Mutating an antibody Fv against an AsnC family protein

The target is an AsnC family protein from Salipiger: MTTCVFVQIRCTPGTTYKVAEDIALKEIHSELYSTSGEWDLLVKLYIPDDADIGHYINENLADVKHIERTLTTLTFKAF

The starting Fv, with heavy and light chains each numbered sequentially: VH: EVQLLESGGGLVQPGGSLRLSCAASGFTFGANPMSWVRQAPGKGLEWVSAIIWFTGSSYYADSVKGRFTISRDNSKNTLYLQMNSLRAEDTAVYYCAKKDRGPKYWGQGTLVTVSS VL: DIQMTQSPSSLSASVGDRVTITCRASQSVRYYLNWYQQKPGKAPKLLIYAAKNLSSGVPSRFSGSGSGTDFTLTISSLQPEDFATYYCQQHYDPDNRTFGQGTKVEIK

Modelled complex:
Amino acid sequence: MTTCVFVQIRCTPGTTYKVAEDIALKEIHSELYSTSGEWDLLVKLYIPDDADIGHYINENLADVKHIERTLTTLTFKAF
Amino acid sequence: EVQLLESGGGLVQPGGSLRLSCAASGFTFGANPMSWVRQAPGKGLEWVSAIIWFTGSSYYADSVKGRFTISRDNSKNTLYLQMNSLRAEDTAVYYCAKKDRGPKYWGQGTLVTVSS
Amino acid sequence: DIQMTQSPSSLSASVGDRVTITCRASQSVRYYLNWYQQKPGKAPKLLIYAAKNLSSGVPSRFSGSGSGTDFTLTISSLQPEDFATYYCQQHYDPDNRTFGQGTKVEIK
């Protein structure tokens, strides 16, 4: 079983496409978008239920340069 | 519907060159990473190369680094693999694939035979 | 290079059987592990991505488990159309995206 999670990412100015490339190479996301407003990228993930969600996200993003901050949103039910 | 069609395979001598083409339709060609995977006759799958469309960054297996070049022409919706300094061990069916969390959509393949 | 070893190399099973295929990495690939199905004369088809996530359009009888070095593909009730060769692939290293050698599943 897996849990659906959204991660919003703020990138250093001018680096959004490089950050997106580094995430795309991991091939773990369901969807990846560039976005307007205060966030630059939106990542949809399905995380295995036996994984620590925070650890899973940190491990996959720790080696990605140019990330200034992230916001992770857990989901509970899809309608 | 996503469709991928490889072409350009054939018989070539060792040390020779070929350029493979992959004609793509049914999606925005530049929106997703694309790759080449090969399969020697009667053998398993081997990843060859990938390209990230929005940066143009290219990645290669060690076995082909320096000899093969992946590229694309977005105006023709075509992915290319330029293969130089071909060796007998490059003999395989070559597939192009469109990634969507791994290579998900694949062409039918084009055979490359490298022999004297 | 990260080596991927599949077990068994081949198996025969009856329709309705539970089939388990394993894949072992020579070092941790975390969750960067895909499973593919290839039928004779056809291009491969993605079944599972990120070790456990079912690709869209893949029947729910397929499931993946594991992380790190040990991974399993399970078919809960084997169907006649599941006759194929199955491959795991790691992509932890972007320049070394190795496949396992394959597991051939034959229907008795």

All structures and binding outcomes here are computed predictions; none comes from an assay.

What follows from mutating heavy phenylalanine 54 to leucine and light tyrosine 32 to leucine?

Prediction: The pair is expected to be neutral, and the starting design remains the parent. Heavy Leu54 keeps target Tyr17 but loses Ala20 and Glu21. Light Leu32 rests only against target Lys26, giving up hydrogen bonds to Lys26 and Asn60. The contacts do not explain why these losses cost so little.

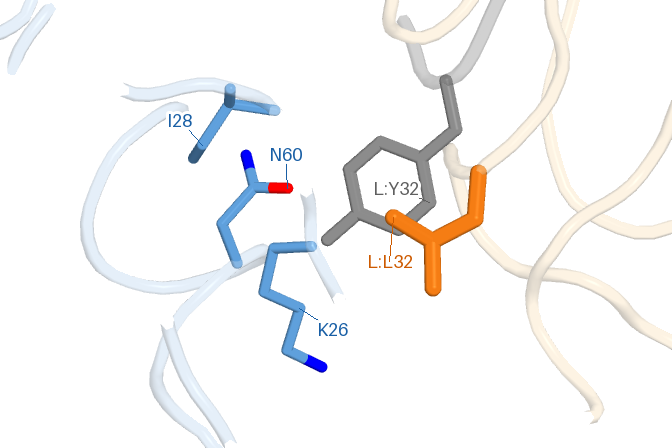
Light tyrosine 32 (gray) to leucine (orange), with target Lys26, Ile28 and Asn60 (blue). The close-ups each come from a single predicted structure, whose polar contacts are dashed; only those that persist from model to model count as bonds in the text.

What about heavy arginine 101 to glycine with light arginine 30 to serine?

Prediction: Modelled binding is about the same, and the parent stays. Heavy Arg101 lies against target Ser30, and light Arg30 hydrogen-bonds to the target Glu59 backbone. Their small replacements only graze the target, suggesting that neither arginine is essential.

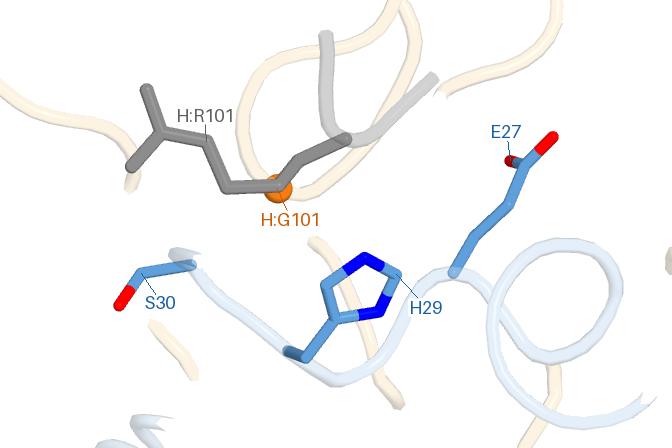
Heavy arginine 101 to glycine, with target Glu27, His29 and Ser30.

How does a light chain mutant combining arginine 30 to tyrosine, tyrosine 31 to tryptophan and alanine 50 to phenylalanine fare?

Prediction: It is predicted to bind worse and is dropped. The original residues meet target Glu59, Tyr56 and Ile28, respectively, but the mutant cannot be placed reliably. Crowding by the new rings is one possible cause.

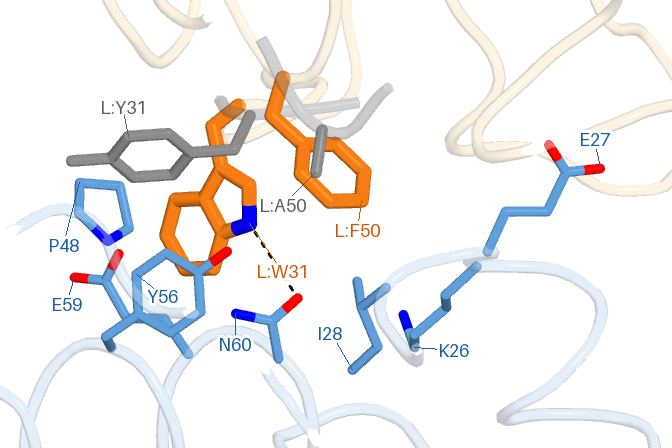
Light tyrosine 31 to tryptophan and alanine 50 to phenylalanine, near target Ile28 and Tyr56.

What does light asparagine 53 to threonine do?

Prediction: It is expected to help, and this mutant becomes the parent. Light Thr53 preserves the hydrogen bond to the target Tyr46 backbone and adds packing against that residue. Threonine probably suits the site because it offers both a hydroxyl and a methyl group.

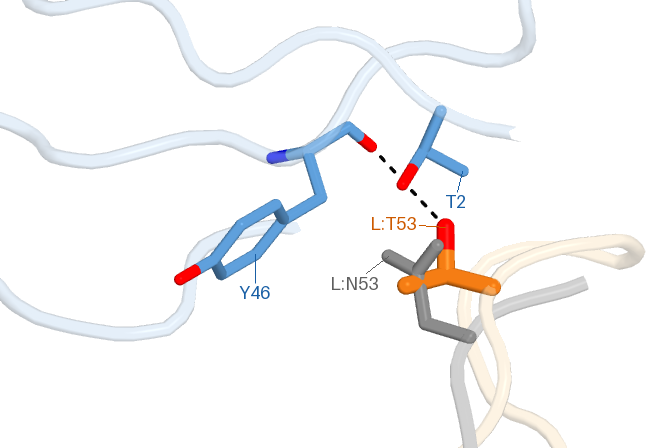
Light asparagine 53 to threonine, with target Thr2 and Tyr46.

What comes of heavy lysine 99 to threonine, light tyrosine 49 to leucine and light histidine 91 to arginine?

Prediction: The modelled interface deteriorates sharply, so the parent stays. Its three residues grip the target stretch from Lys26 to His29, heavy Lys99 and light His91 through backbone hydrogen bonds, and light framework Tyr49 by covering target Ile28. The mutant has no dependable pose, and no single mutation can be blamed.

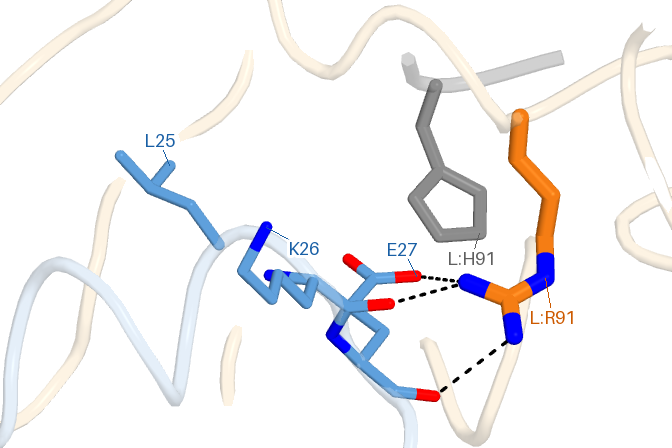
Light histidine 91 to arginine, with target Leu25, Lys26 and Glu27.

What is the effect of light arginine 30 to tyrosine alone?

Prediction: By the model, this mutant is far less likely to bind, and it is discarded. The parent's hydrogen bond to the target Glu59 backbone gives way to an uncertain pose. Since serine is tolerated here in an earlier pair, the bulky ring is a likelier cause than the missing charge.

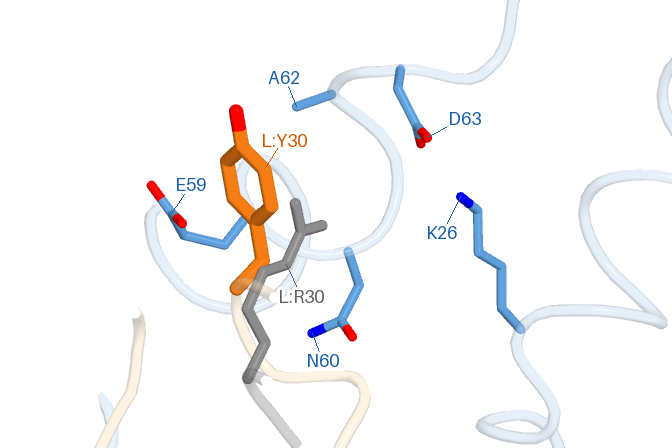
Light arginine 30 to tyrosine, near target Glu59, Asn60 and Asp63.

How do heavy proline 33 to tyrosine, heavy lysine 104 to arginine and light tyrosine 32 to tryptophan act together?

Prediction: They are predicted to be neutral and are not kept. Target Glu27 gains a hydrogen bond from heavy Tyr33 and a salt bridge from heavy Arg104. Light Trp32 still bonds to target Asn60, but no longer to Lys26. Gains and losses may cancel.

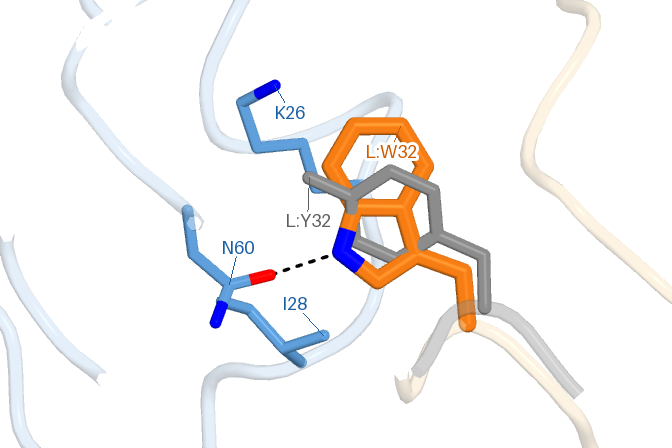
Light tyrosine 32 to tryptophan, with target Lys26, Ile28 and Asn60.

What happens with heavy isoleucine 52 to histidine and heavy serine 57 to tyrosine?

Prediction: The pair is expected to hurt and is set aside. In the parent, heavy Ile52 sits against target Glu21 and Leu25, while heavy Ser57 hydrogen-bonds to that glutamate. The mutant docks differently, with heavy His52 at target Glu27 and His29, and heavy Tyr57 without a lasting partner. The rings may not fit the original arrangement.

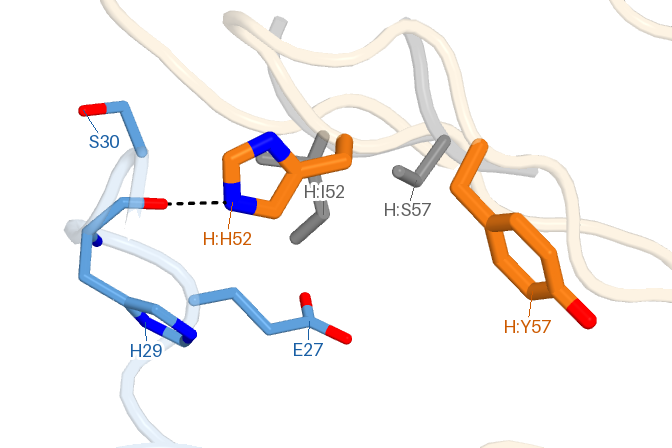
Heavy isoleucine 52 to histidine and serine 57 to tyrosine, with the parent overlaid on the new pose near target Glu27 and His29.

What about heavy threonine 55 to lysine with light histidine 91 to glycine?

Prediction: The combination is predicted to be strongly deleterious, and the parent stays. Heavy Thr55 hydrogen-bonds to target Glu21, and light His91 to the target Lys26 backbone. No reliable pose emerges, perhaps because two separate anchors disappear at once.

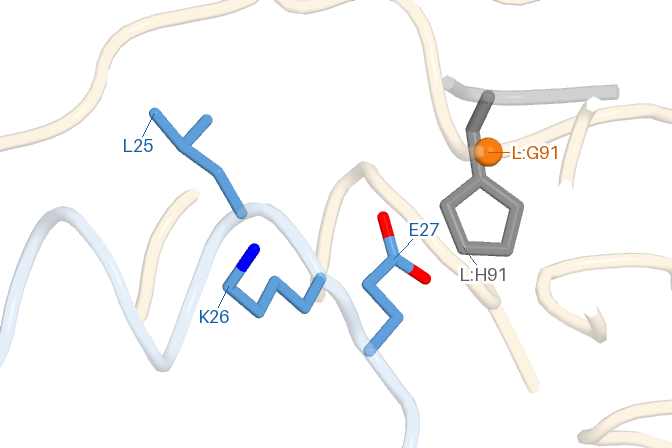
Light histidine 91 to glycine, overlaid on the parent's pose, with target Leu25, Lys26 and Glu27.

How does heavy threonine 55 to tyrosine fare alongside light arginine 30 to lysine?

Prediction: This mutant is predicted to bind worse and is dropped. Heavy Tyr55 trades the hydrogen bond with target Glu21 for one to the Lys18 backbone. Light Lys30 trades the target Glu59 backbone bond for a salt bridge with Asp63. The old bonds may be worth more, though the two effects cannot be separated.

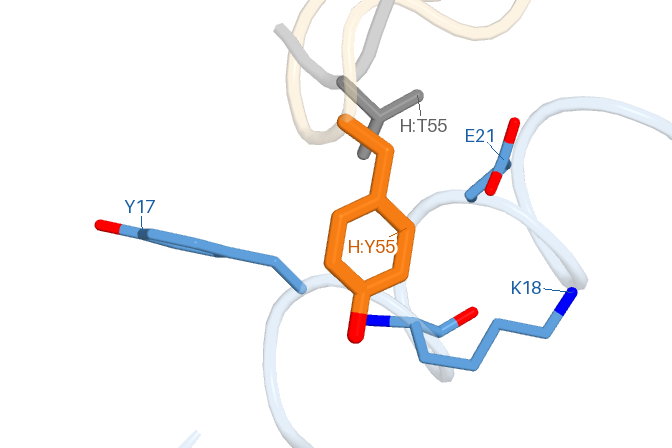
Heavy threonine 55 to tyrosine, with target Tyr17, Lys18 and Glu21.

What results from heavy arginine 101 to asparagine and light tyrosine 31 to leucine?

Prediction: The modelled interface improves, giving a new parent. Where arginine simply leans on target Glu31, heavy Asn101 also hydrogen-bonds to target Tyr33 and the Leu32 backbone. Heavy Gly102 gains a backbone bond with target Ser30, so the shorter amide may let CDR-H3 settle along this strand. Light Leu31 retains the contact with target Tyr56 and may also contribute.

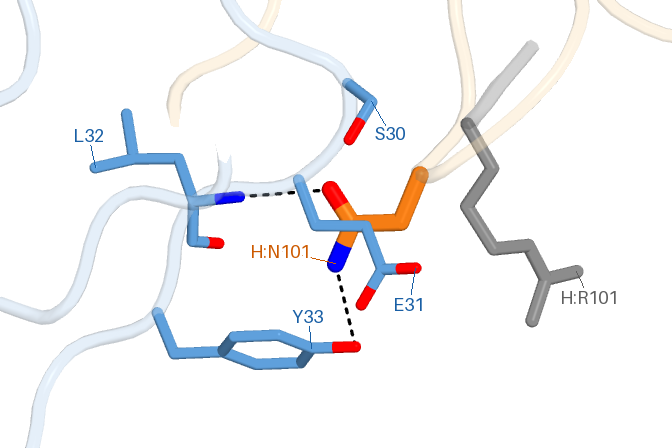
Heavy arginine 101 to asparagine, with target Ser30, Glu31, Leu32 and Tyr33.

What if the light chain takes leucine 31 to isoleucine, tyrosine 32 to tryptophan and tyrosine 49 to phenylalanine?

Prediction: Binding is expected to be far worse, and the parent stays. Light Ile31 moves from target Tyr56 to Asn60, light Trp32 loses tyrosine's hydrogen bonds, and neither it nor light Phe49 covers target Ile28. The same tryptophan appears in a neutral mutant, so the combination may be responsible.

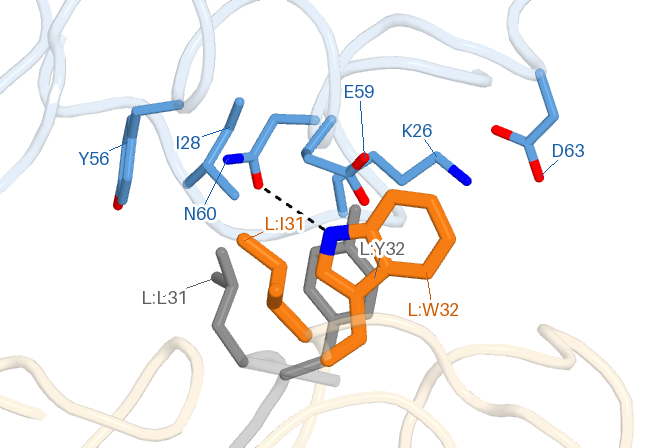
Light tyrosine 32 to tryptophan and leucine 31 to isoleucine, near target Lys26, Ile28, Tyr56 and Asn60.

What does heavy asparagine 101 to glycine do?

Prediction: It is predicted to be deleterious, so asparagine stays. Glycine makes a backbone hydrogen bond with target His29 but loses Glu31, Leu32 and Tyr33, and heavy Gly102 releases target Ser30. This single mutation supports a role for the asparagine side chain.

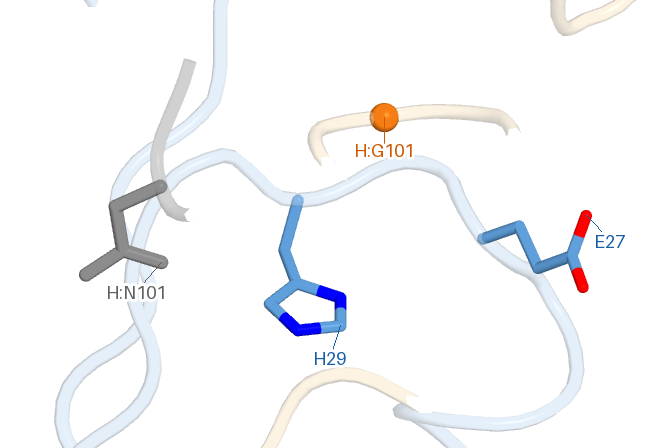
Heavy asparagine 101 to glycine, with the parent overlaid on the new pose near target Glu27 and His29.

What comes of heavy asparagine 32 to serine, heavy lysine 99 to arginine and light tyrosine 92 to leucine?

Prediction: By the model, this mutant is more likely to bind, and it becomes the parent. Heavy Ser32 loses a hydrogen bond to target His29, heavy Arg99 keeps lysine's bond to that residue's backbone, and light position 92 has no steady contact either way. These contacts do not explain the gain. It may be indirect, as heavy Phe54 regains packing against target Ala20 and Glu21.

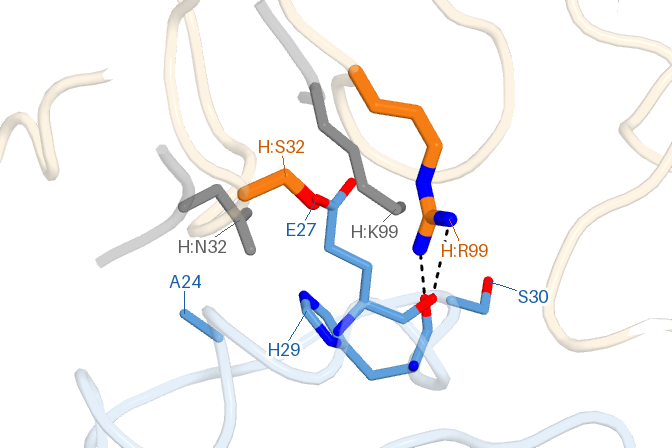
Heavy lysine 99 to arginine and asparagine 32 to serine, near target Ala24, Glu27 and His29.

How does light tyrosine 32 to phenylalanine fare?

Prediction: It is expected to hurt, and tyrosine stays. The ring still lies against target Lys26 and Ile28, but the hydrogen bonds to Lys26 and Asn60 vanish. The hydroxyl appears useful in this parent, although the neutral pair containing leucine here suggests that its value depends on context.

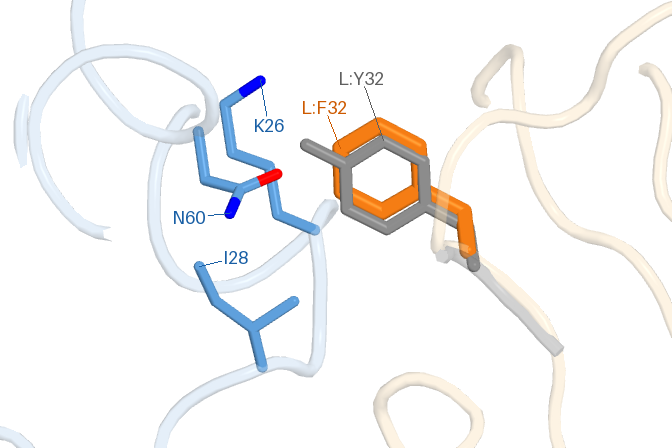
Light tyrosine 32 to phenylalanine, with target Lys26, Ile28 and Asn60.

What follows from heavy proline 33 to alanine and light lysine 52 to leucine?

Prediction: The modelled interface deteriorates, and the parent stays. Heavy Ala33 loses proline's contact with target Glu27. Light Leu52 still touches target Pro48 but cannot form the salt bridge to Asp50. Either loss could account for the result.

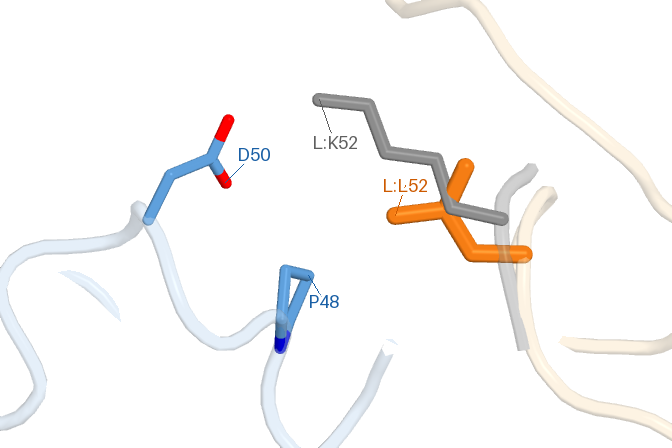
Light lysine 52 to leucine, with target Pro48 and Asp50.

The best design carries heavy Ser32, Arg99 and Asn101 with light Leu31, Thr53 and Leu92, and is predicted to bind far better than the start: VH: EVQLLESGGGLVQPGGSLRLSCAASGFTFGASPMSWVRQAPGKGLEWVSAIIWFTGSSYYADSVKGRFTISRDNSKNTLYLQMNSLRAEDTAVYYCAKRDNGPKYWGQGTLVTVSS VL: DIQMTQSPSSLSASVGDRVTITCRASQSVRLYLNWYQQKPGKAPKLLIYAAKTLSSGVPSRFSGSGSGTDFTLTISSLQPEDFATYYCQQHLDPDNRTFGQGTKVEIK

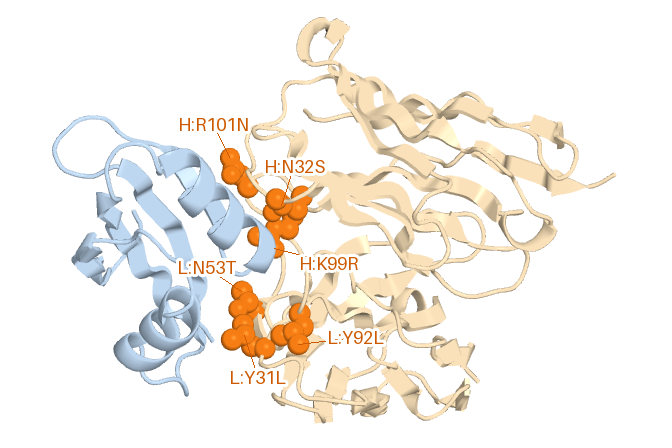
The final complex, with the target pale blue, the binder pale orange and the mutated side chains as orange spheres.

Against the target helix, the predictions favor hydroxyls around Glu21, from heavy Thr55, Ser57 and Tyr59, beside hydrophobic heavy Ile52 and Phe54. At the following loop, they favor light Arg97, light His91 and heavy Pro33 around target Glu27, with heavy Arg99 bonding to the target His29 backbone. Light Tyr32, Tyr49 and Ala50 cover target Ile28, and light Arg30 and Lys52 pair with target Asp63 and Asp50.

The clearest predicted preferences are a compact amide at heavy 101, threonine at light 53 and a hydroxyl-bearing ring at light 32. The predictions disfavor tyrosine at light 30 and, less certainly because those mutations come in combinations, larger side chains around target Glu21 or replacement of light His91 or Lys52.